# Binding a strand and its neighboring helices in dihydroorotate dehydrogenase

The binder covers a largely hydrophobic surface on the catalytic subunit of a bacterial dihydroorotate dehydrogenase, made of β-strands, flanking helices and loops. It is a 93-residue minibinder whose first strand pairs with a target strand through backbone hydrogen bonds.

Target sequence: MKLPPYFDLTQFDQMAEIINRYPVAYVNSINSIGNGLVIDPMTETAVIKPKGGFGGIGGDYAKPTALANVRGFRQRLNPEIQLIGTGGIKSGMDVFEHVLCGADLVQIGTAFGAEGTPIFDRIAQELADIMHEKGYNELTDFRGKLKTL

Starting binder: SLVTAQDVRDVFENYDLTVEELIDILENDFGLDVTPHIYLGEDRIYPALSIWLPDEDADDDDVSEDNLVPYFIKQTASGGFILSKDPKDFEGN

Predicted complex (target, then binder):
């Protein structure tokens, strides 16, 4: 099940209550942020081609919203439901943040189109370096353990 | 007719493929939507490809284009591939 971005804690509660009633194996959070407009000022054109330039926004713009949705649903979904984090994944640090929020998987979007399969080894090495620097040996040492103040 | 999990496994068994060649076959020959994923295991990450297929464990009367489920593909250490509905199966390979 792939979900749009939610922006309200009450929406997390309401959707999680519905999802938890059904035998859902996977929840993918999030799809792109809808009705965005990206402009190339040099050509004075809309970058996103369909719908007169109104389209989904992803990448770095989507990451904070994606992380919030992953965290919000991890806190509310039955633990057996696998949570796929989608949005803004291009580095080992992005993966680290999704693991902190409690993702079980991440989906790679536009960064794969640009880099191809070498992205996997690069992300793995970047994540390993972060874990070494922080003294983590396993992903389970920090999965879902985002600190709040 | 729908592409099945066995059709995909037959590709693994009959060809010695790179990941890029496998993606090309899945997208262009089978018409599947292939999306790259990373499974976040206990101690390491596992690169994976996701595709949507009929559930091979479902009853025959539930098989349709409206009832596809995600399957995940991992490259093994020997250079082959495995296909599973549960990416936990990738741990230890």
């Amino acid at each position: 099940m792939k979900l749009p971005p939610y922006f309200d804690l009450t929406q997390f509660d309401q959707m999680a209550e519905i999802i938890n009633r059904y035998p859902v194996a996977y929840v993918n959070s999030i799809n792109s942020i809808g009705n965005g407009l990206v402009i190339d000022p040099m050509t004075e054109t809309a970058v996103i081609k369909p719908k007169g330039g109104f389209g989904g926004i992803g990448g770095d713009y989507a990451k904070p919203t994606a992380l919030a949705n992953v965290r919000g649903f991890r806190q509310r979904l039955n633990p057996e439901i696998q949570l796929i984090g989608t949005g803004g994944i291009k580095s080992g640090m992005d993966v680290f943040e999704h693991v902190l929020c409690g993702a079980d998987l991440v989906q790679i979007g536009t960064a794969f189109g640009a880099e191809g399969t070498p992205i996997f080894d690069r992300i793995a090495q970047e994540l390993a370096d972060i874990m070494h620097e922080k003294g983590y040996n396993e992903l389970t040492d920090f999965r879902g353990k985002l600190k709040t103040l | 007719s729908l592409v099945t999990a066995q059709d995909v496994r037959d590709v693994f068994e009959n060809y010695d493929l790179t990941v890029e060649e496998l993606i090309d076959i899945l997208e262009n020959d089978f018409g599947l939507d292939v999306t790259p994923h990373i499974y976040l295991g206990e101690d390491r990450i596992y690169p994976a490809l996701s595709i949507w297929l009929p559930d091979e464990d479902a009853d025959d009367d539930d098989v349709s284009e409206d009832n596809l489920v995600p399957y995940f593909i991992k490259q093994t250490a020997s250079g082959g591939f495995i296909l599973s509905k549960d990416p936990k199966d990738f741990e230890g390979n």

All structures and binding outcomes here are predictions, with no affinity measurements behind them. Each design is made from, and compared with, the best one so far, called the template.

## The paired strand

Design 1 combines L40S and A48Y, and ranks far lower. In the template, binder L40 lies against target V99, A103, D104, L105 and L139, while binder A48 only grazes target F120. The mutant has no reliable docked model. Serine would give up much of leucine's nonpolar surface, but the added tyrosine could also be responsible.

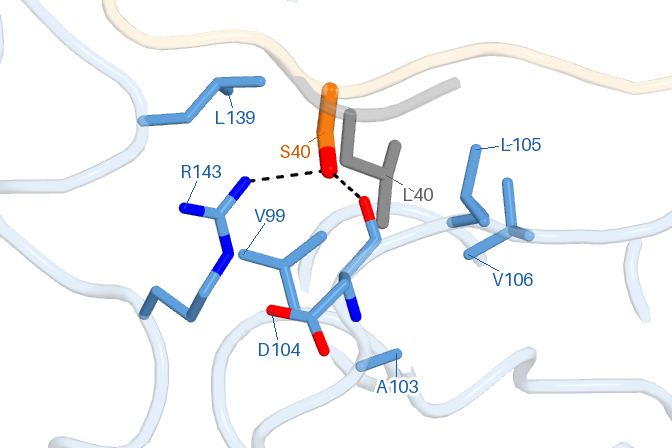
L40S near target V99, L105 and L139, with the old side chain gray, the new one orange and target residues blue. Each close-up shows one of several predicted models, with close polar atoms joined by dashes; the text goes by what most predictions agree on, which may be fewer bonds.

Design 2, with I38E and E42Q, is expected to hurt binding severely. Binder I38 nestles among target V106, I108, F120 and I123, and binder E42 makes backbone hydrogen bonds to target L139 and T140. No dependable complex emerges. Burying a carboxylate among hydrocarbons is costly, making I38E the likelier cause, though it is not tested alone.

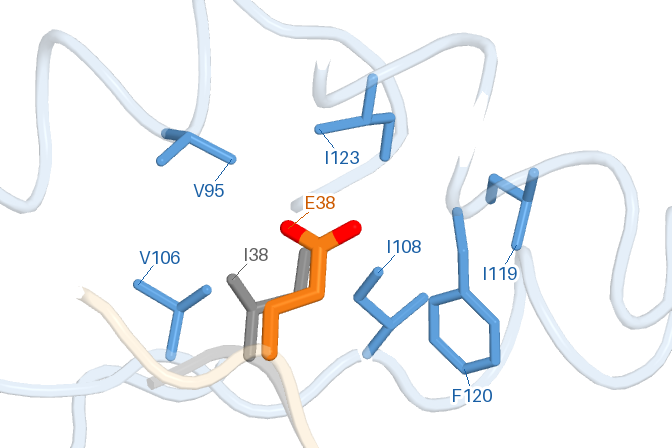
I38E among target V106, I108, F120 and I123.

Y39L alone makes design 3, which ranks much lower. Binder Y39 rests on target L105, and with leucine the binder's placement becomes uncertain. Since leucine is also hydrophobic, the broad aromatic ring may be what counts, either against the target or within the binder's fold.

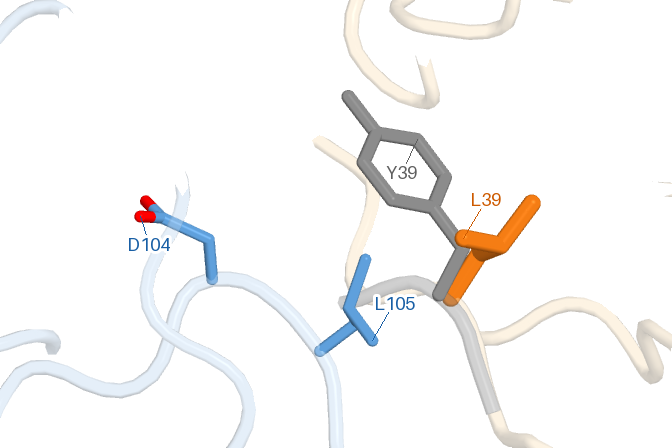
Y39L beside target D104 and L105.

Design 4 pairs Y39Q with A48M and also ranks far below the template, without a credible docked arrangement. Glutamine likewise removes the ring from target L105, which fits the previous result, although the larger side chain at binder position 48 may contribute.

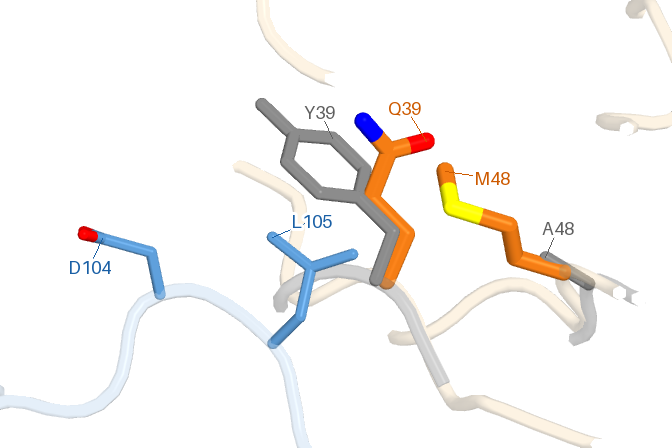
Y39Q and A48M, with target D104 and L105.

I38Q and F72Y, in design 5, are expected to hurt badly. The complex cannot be modelled with confidence. Glutamine is neutral but still polar, a plausible mismatch for the oily surroundings of binder I38. Binder F72, which touches target Y26 and L105, gains a hydroxyl at the same time, so the effects cannot be separated.

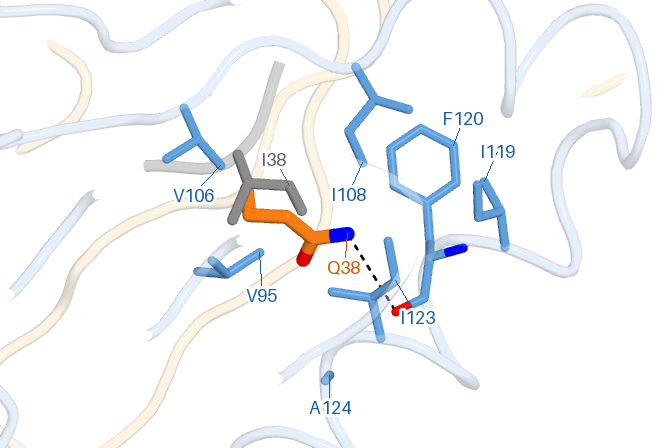
I38Q with target V106, I108, F120 and I123.

Design 6 carries only L40R and ranks far lower, with no trustworthy binding mode. Binder L40 both packs near target V99 and L139 and forms backbone hydrogen bonds to target D104 and R143. Long, charged arginine probably fits poorly where a compact hydrocarbon sat.

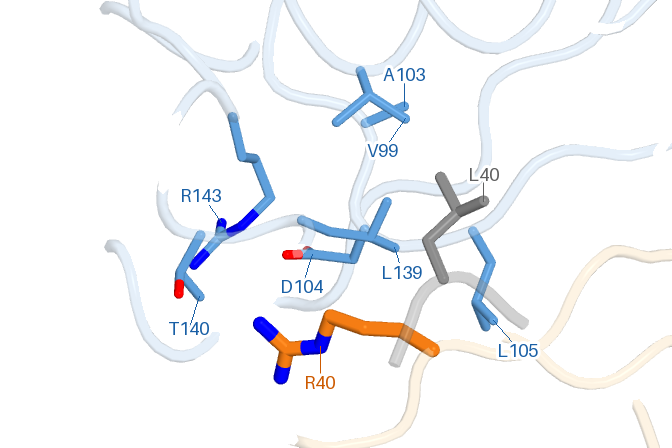
L40R near target V99, D104, L139 and R143.

## The helix, strand entry and adjoining loop

In design 7, E20F with R44L is expected to hurt greatly. Binder E20 hydrogen-bonds to target T117, which the phenylalanine side chain cannot do, and binder R44 merely brushes target L139. The mutant lacks a convincing docked structure, and this pair alone cannot show which mutation matters.

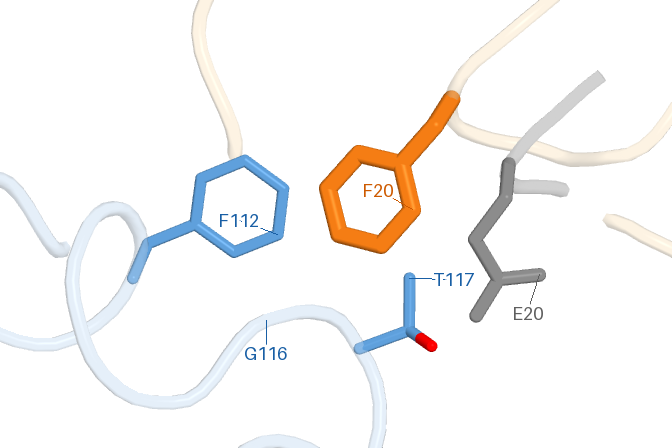
E20F beside target F112, G116 and T117.

Design 8 brings together P36T and R44F, and ranks much lower. Binder P36 pairs its backbone with target I108 and leans on target I108, F112 and F120. No reliable complex remains. Threonine gives up a rigid, nonpolar ring, but the loss of the binder's arginine could matter as much.

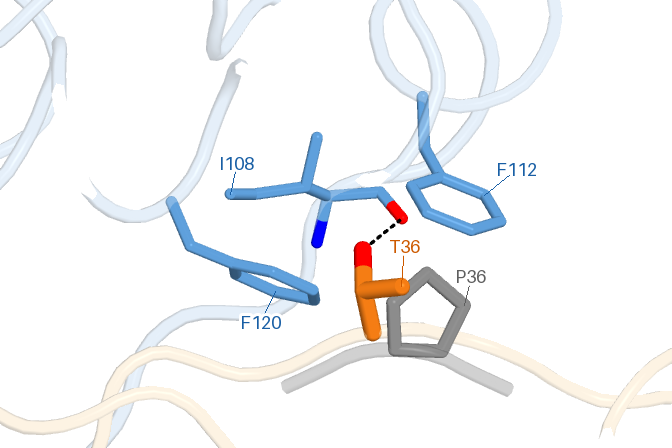
P36T against target I108, F112 and F120.

T35I and E42K make design 9, which ranks higher and becomes the template. The contacts stay the same: binder I35 packs on target Q107, and binder K42 keeps the backbone bonds to target L139 and T140. Isoleucine suits a strand, and lysine may ease repulsion in an acidic binder. Both explanations are inferences, and neither mutation can take sole credit.

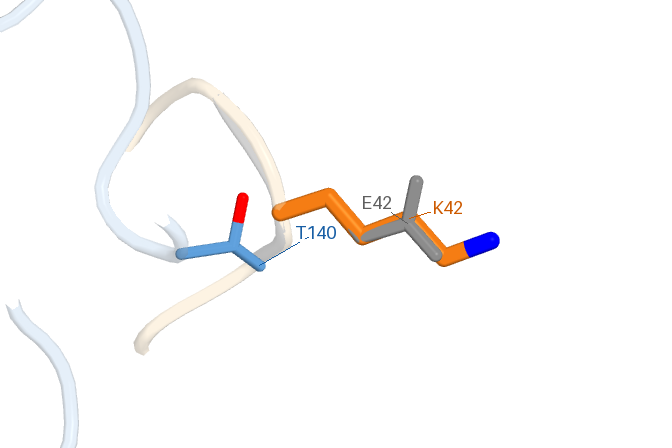
E42K next to target T140.

Design 10 adds P36L and G41I, and is expected to hurt substantially. The binder shifts: its residue 36 now hydrogen-bonds to the backbone of target V106 instead of I108, and binder I38 loses V106. Binder I41 makes no lasting contact, whereas the glycine's backbone bonded to target R143. New contacts, such as binder L49 on target F120, do not compensate. The strand seems to have slipped out of register, through either mutation or both.

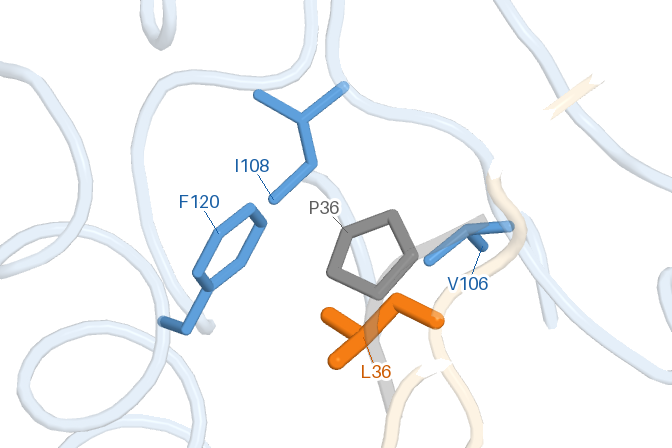
P36L with target V106, I108 and F120, the old binder overlaid on the new pose.

## The hydrophobic face between strand and helices

With L40Y, design 11 ranks far lower than the new template and gives no dependable bound structure. Tyrosine's rigid ring and hydroxyl may be hard to accommodate where binder L40 meets target V99 and L139.

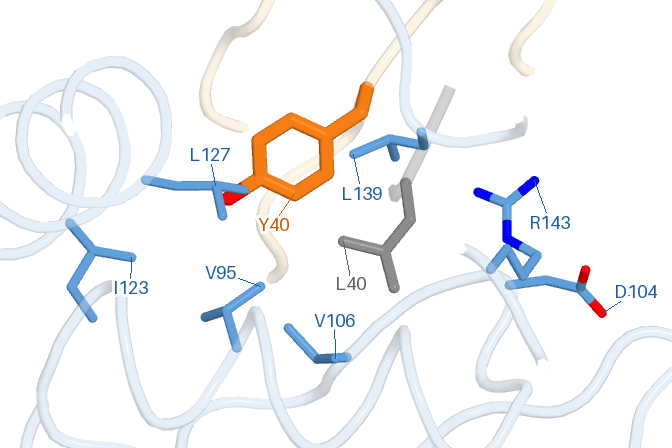
L40Y near target V106, I123, L127 and L139.

Design 12 introduces L40K, which is expected to hurt heavily. Again the binder cannot be placed with confidence. Lysine has a hydrocarbon stem, but it lacks leucine's branch and would bring a charge into a mostly nonpolar site.

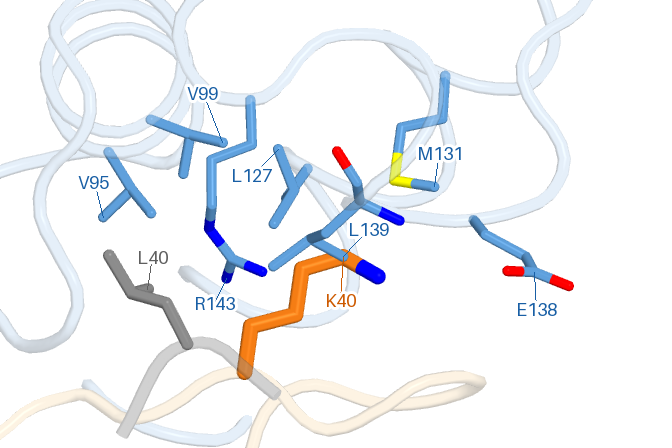
L40K near target V99, L127, M131 and L139, with the variant overlaid on the earlier design's pose.

P47Y puts design 13 far lower in the ranking. Binder P47 sits on target F120, and no credible complex is found with tyrosine. Proline rings pack well on aromatic faces, so the larger replacement may crowd this contact or alter the binder's second strand.

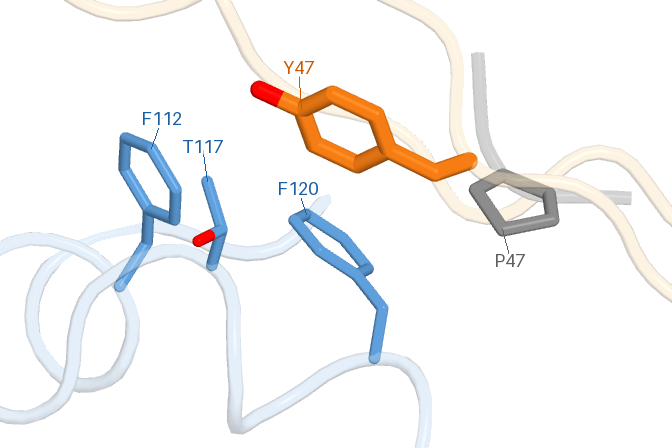
P47Y with target F112, T117 and F120.

Design 14, carrying L40F, ranks far lower, and its docking is uncertain. Phenylalanine is thoroughly nonpolar, so hydrophobicity alone seems insufficient near target V99 and L139. Together, the mutations at binder position 40 suggest a need for leucine's particular size and shape.

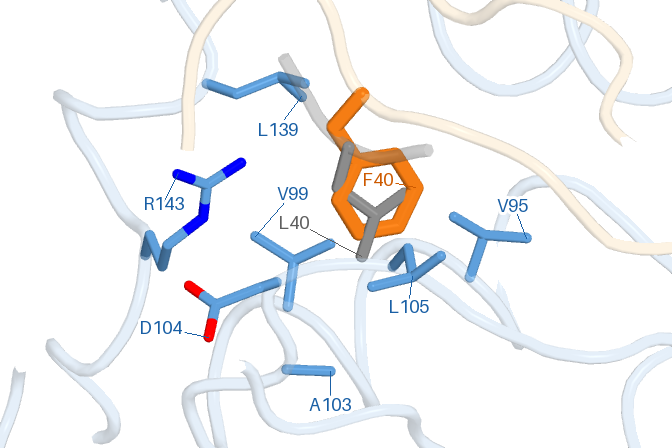
L40F near target V95, V99, L105 and L139.

R44L by itself, in design 15, is expected to hurt severely and leaves no reliable bound model. The faint contact of binder R44 with target L139 does not explain this. Arginine may support the binder's own loop, and its loss could also account for designs 7 and 8.

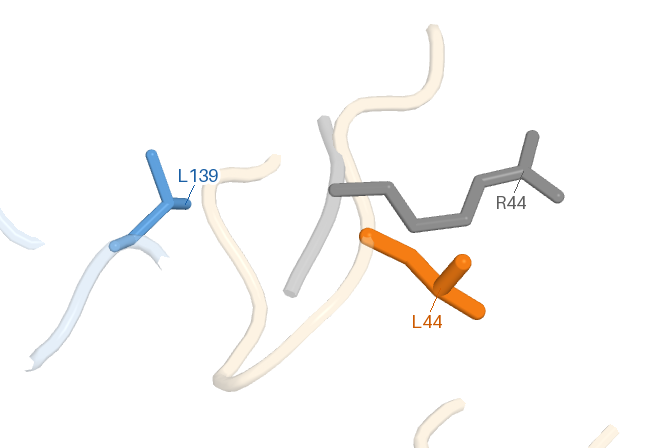
R44L beside target L139.

Design 16 makes the mutation I45P and ranks higher, becoming the template. Binder I45 touched target I123 and A124, while proline touches A124 and L127. Elsewhere, binder V19 moves from target T117 to F120, binder F72 replaces H37 on target I84, and binder D86 reaches target A25. Binder E20 loses its hydrogen bond to target T117. Proline often disrupts strands, but here, just after a loop, it may fix a useful backbone shape.

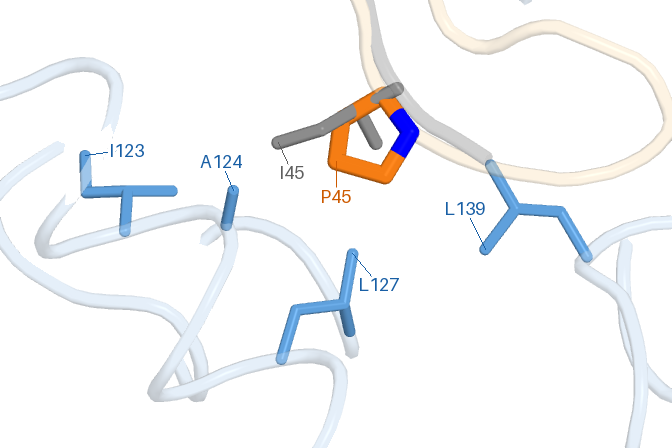
I45P against target I123, A124, L127 and L139.

## The polar rim

K88H, in design 17, is expected to hurt considerably. Binder K88 lies against target E80 and Q82. Histidine gains a hydrogen bond to Q82 but leaves E80, and binder D86 loses target A25, even as binder P36 picks up target F120. Lysine's reach and positive charge may suit the acidic E80 better.

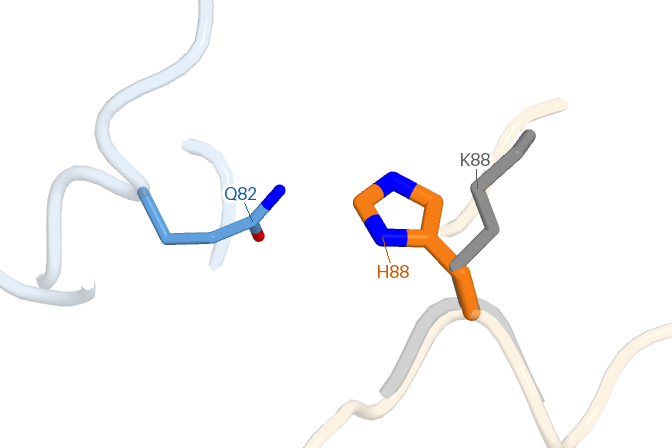
K88H beside target Q82, with the old binder overlaid on the new pose.

Design 18 combines V19A and D86S, and ranks much lower. Binder A19 no longer holds the valine's contact with target F120, and binder S86 leaves target A25, only skimming Q82. Binder P36 again gains target F120, without rescuing the design. Both side chains shrink, so lost packing at either site is a plausible cause.

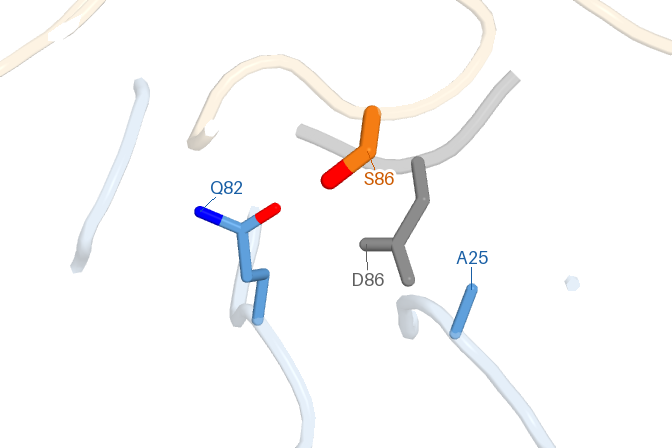
D86S with target A25 and Q82.

## The interface as a whole

The best design is design 16, which carries T35I, E42K and I45P. It ranks far higher than the starting binder, and its interface is predicted with confidence.

Its sequence: SLVTAQDVRDVFENYDLTVEELIDILENDFGLDVIPHIYLGKDRPYPALSIWLPDEDADDDDVSEDNLVPYFIKQTASGGFILSKDPKDFEGN

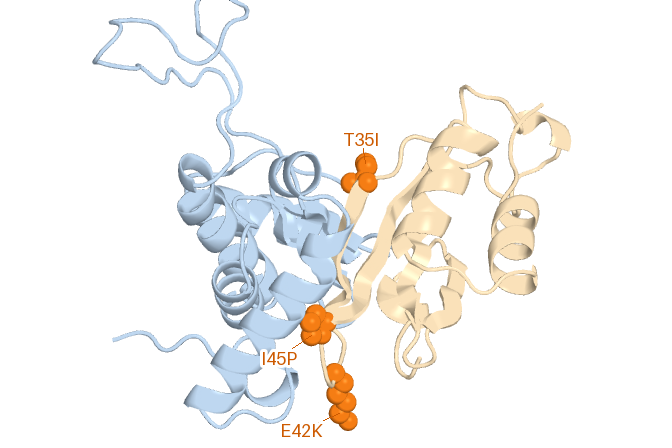
The whole final complex, target pale blue and binder pale orange, with side chains that differ from the start as orange spheres.

The predictions favor a binder strand held in register, with P36, I38 and L40 bonded to the backbone of target I108, V106 and D104. Binder position 40 is best served by leucine, with charged and aromatic replacements ranking far lower, and position 39 by tyrosine over target L105. A nonpolar side chain at 38 and proline at 36 also appear preferable, though these are changed only alongside other mutations.

On the target's helices, the models favor binder prolines at 45, against A124 and L127, and at 47, against F120. Around the edges, they favor keeping binder R44 and K88, adding I35 and K42 as a pair, and, less certainly, retaining V19 and D86. They argue against polar groups in the hydrophobic center, extra bulk at closely fitted positions, and mutating a residue just because it scarcely touches the target.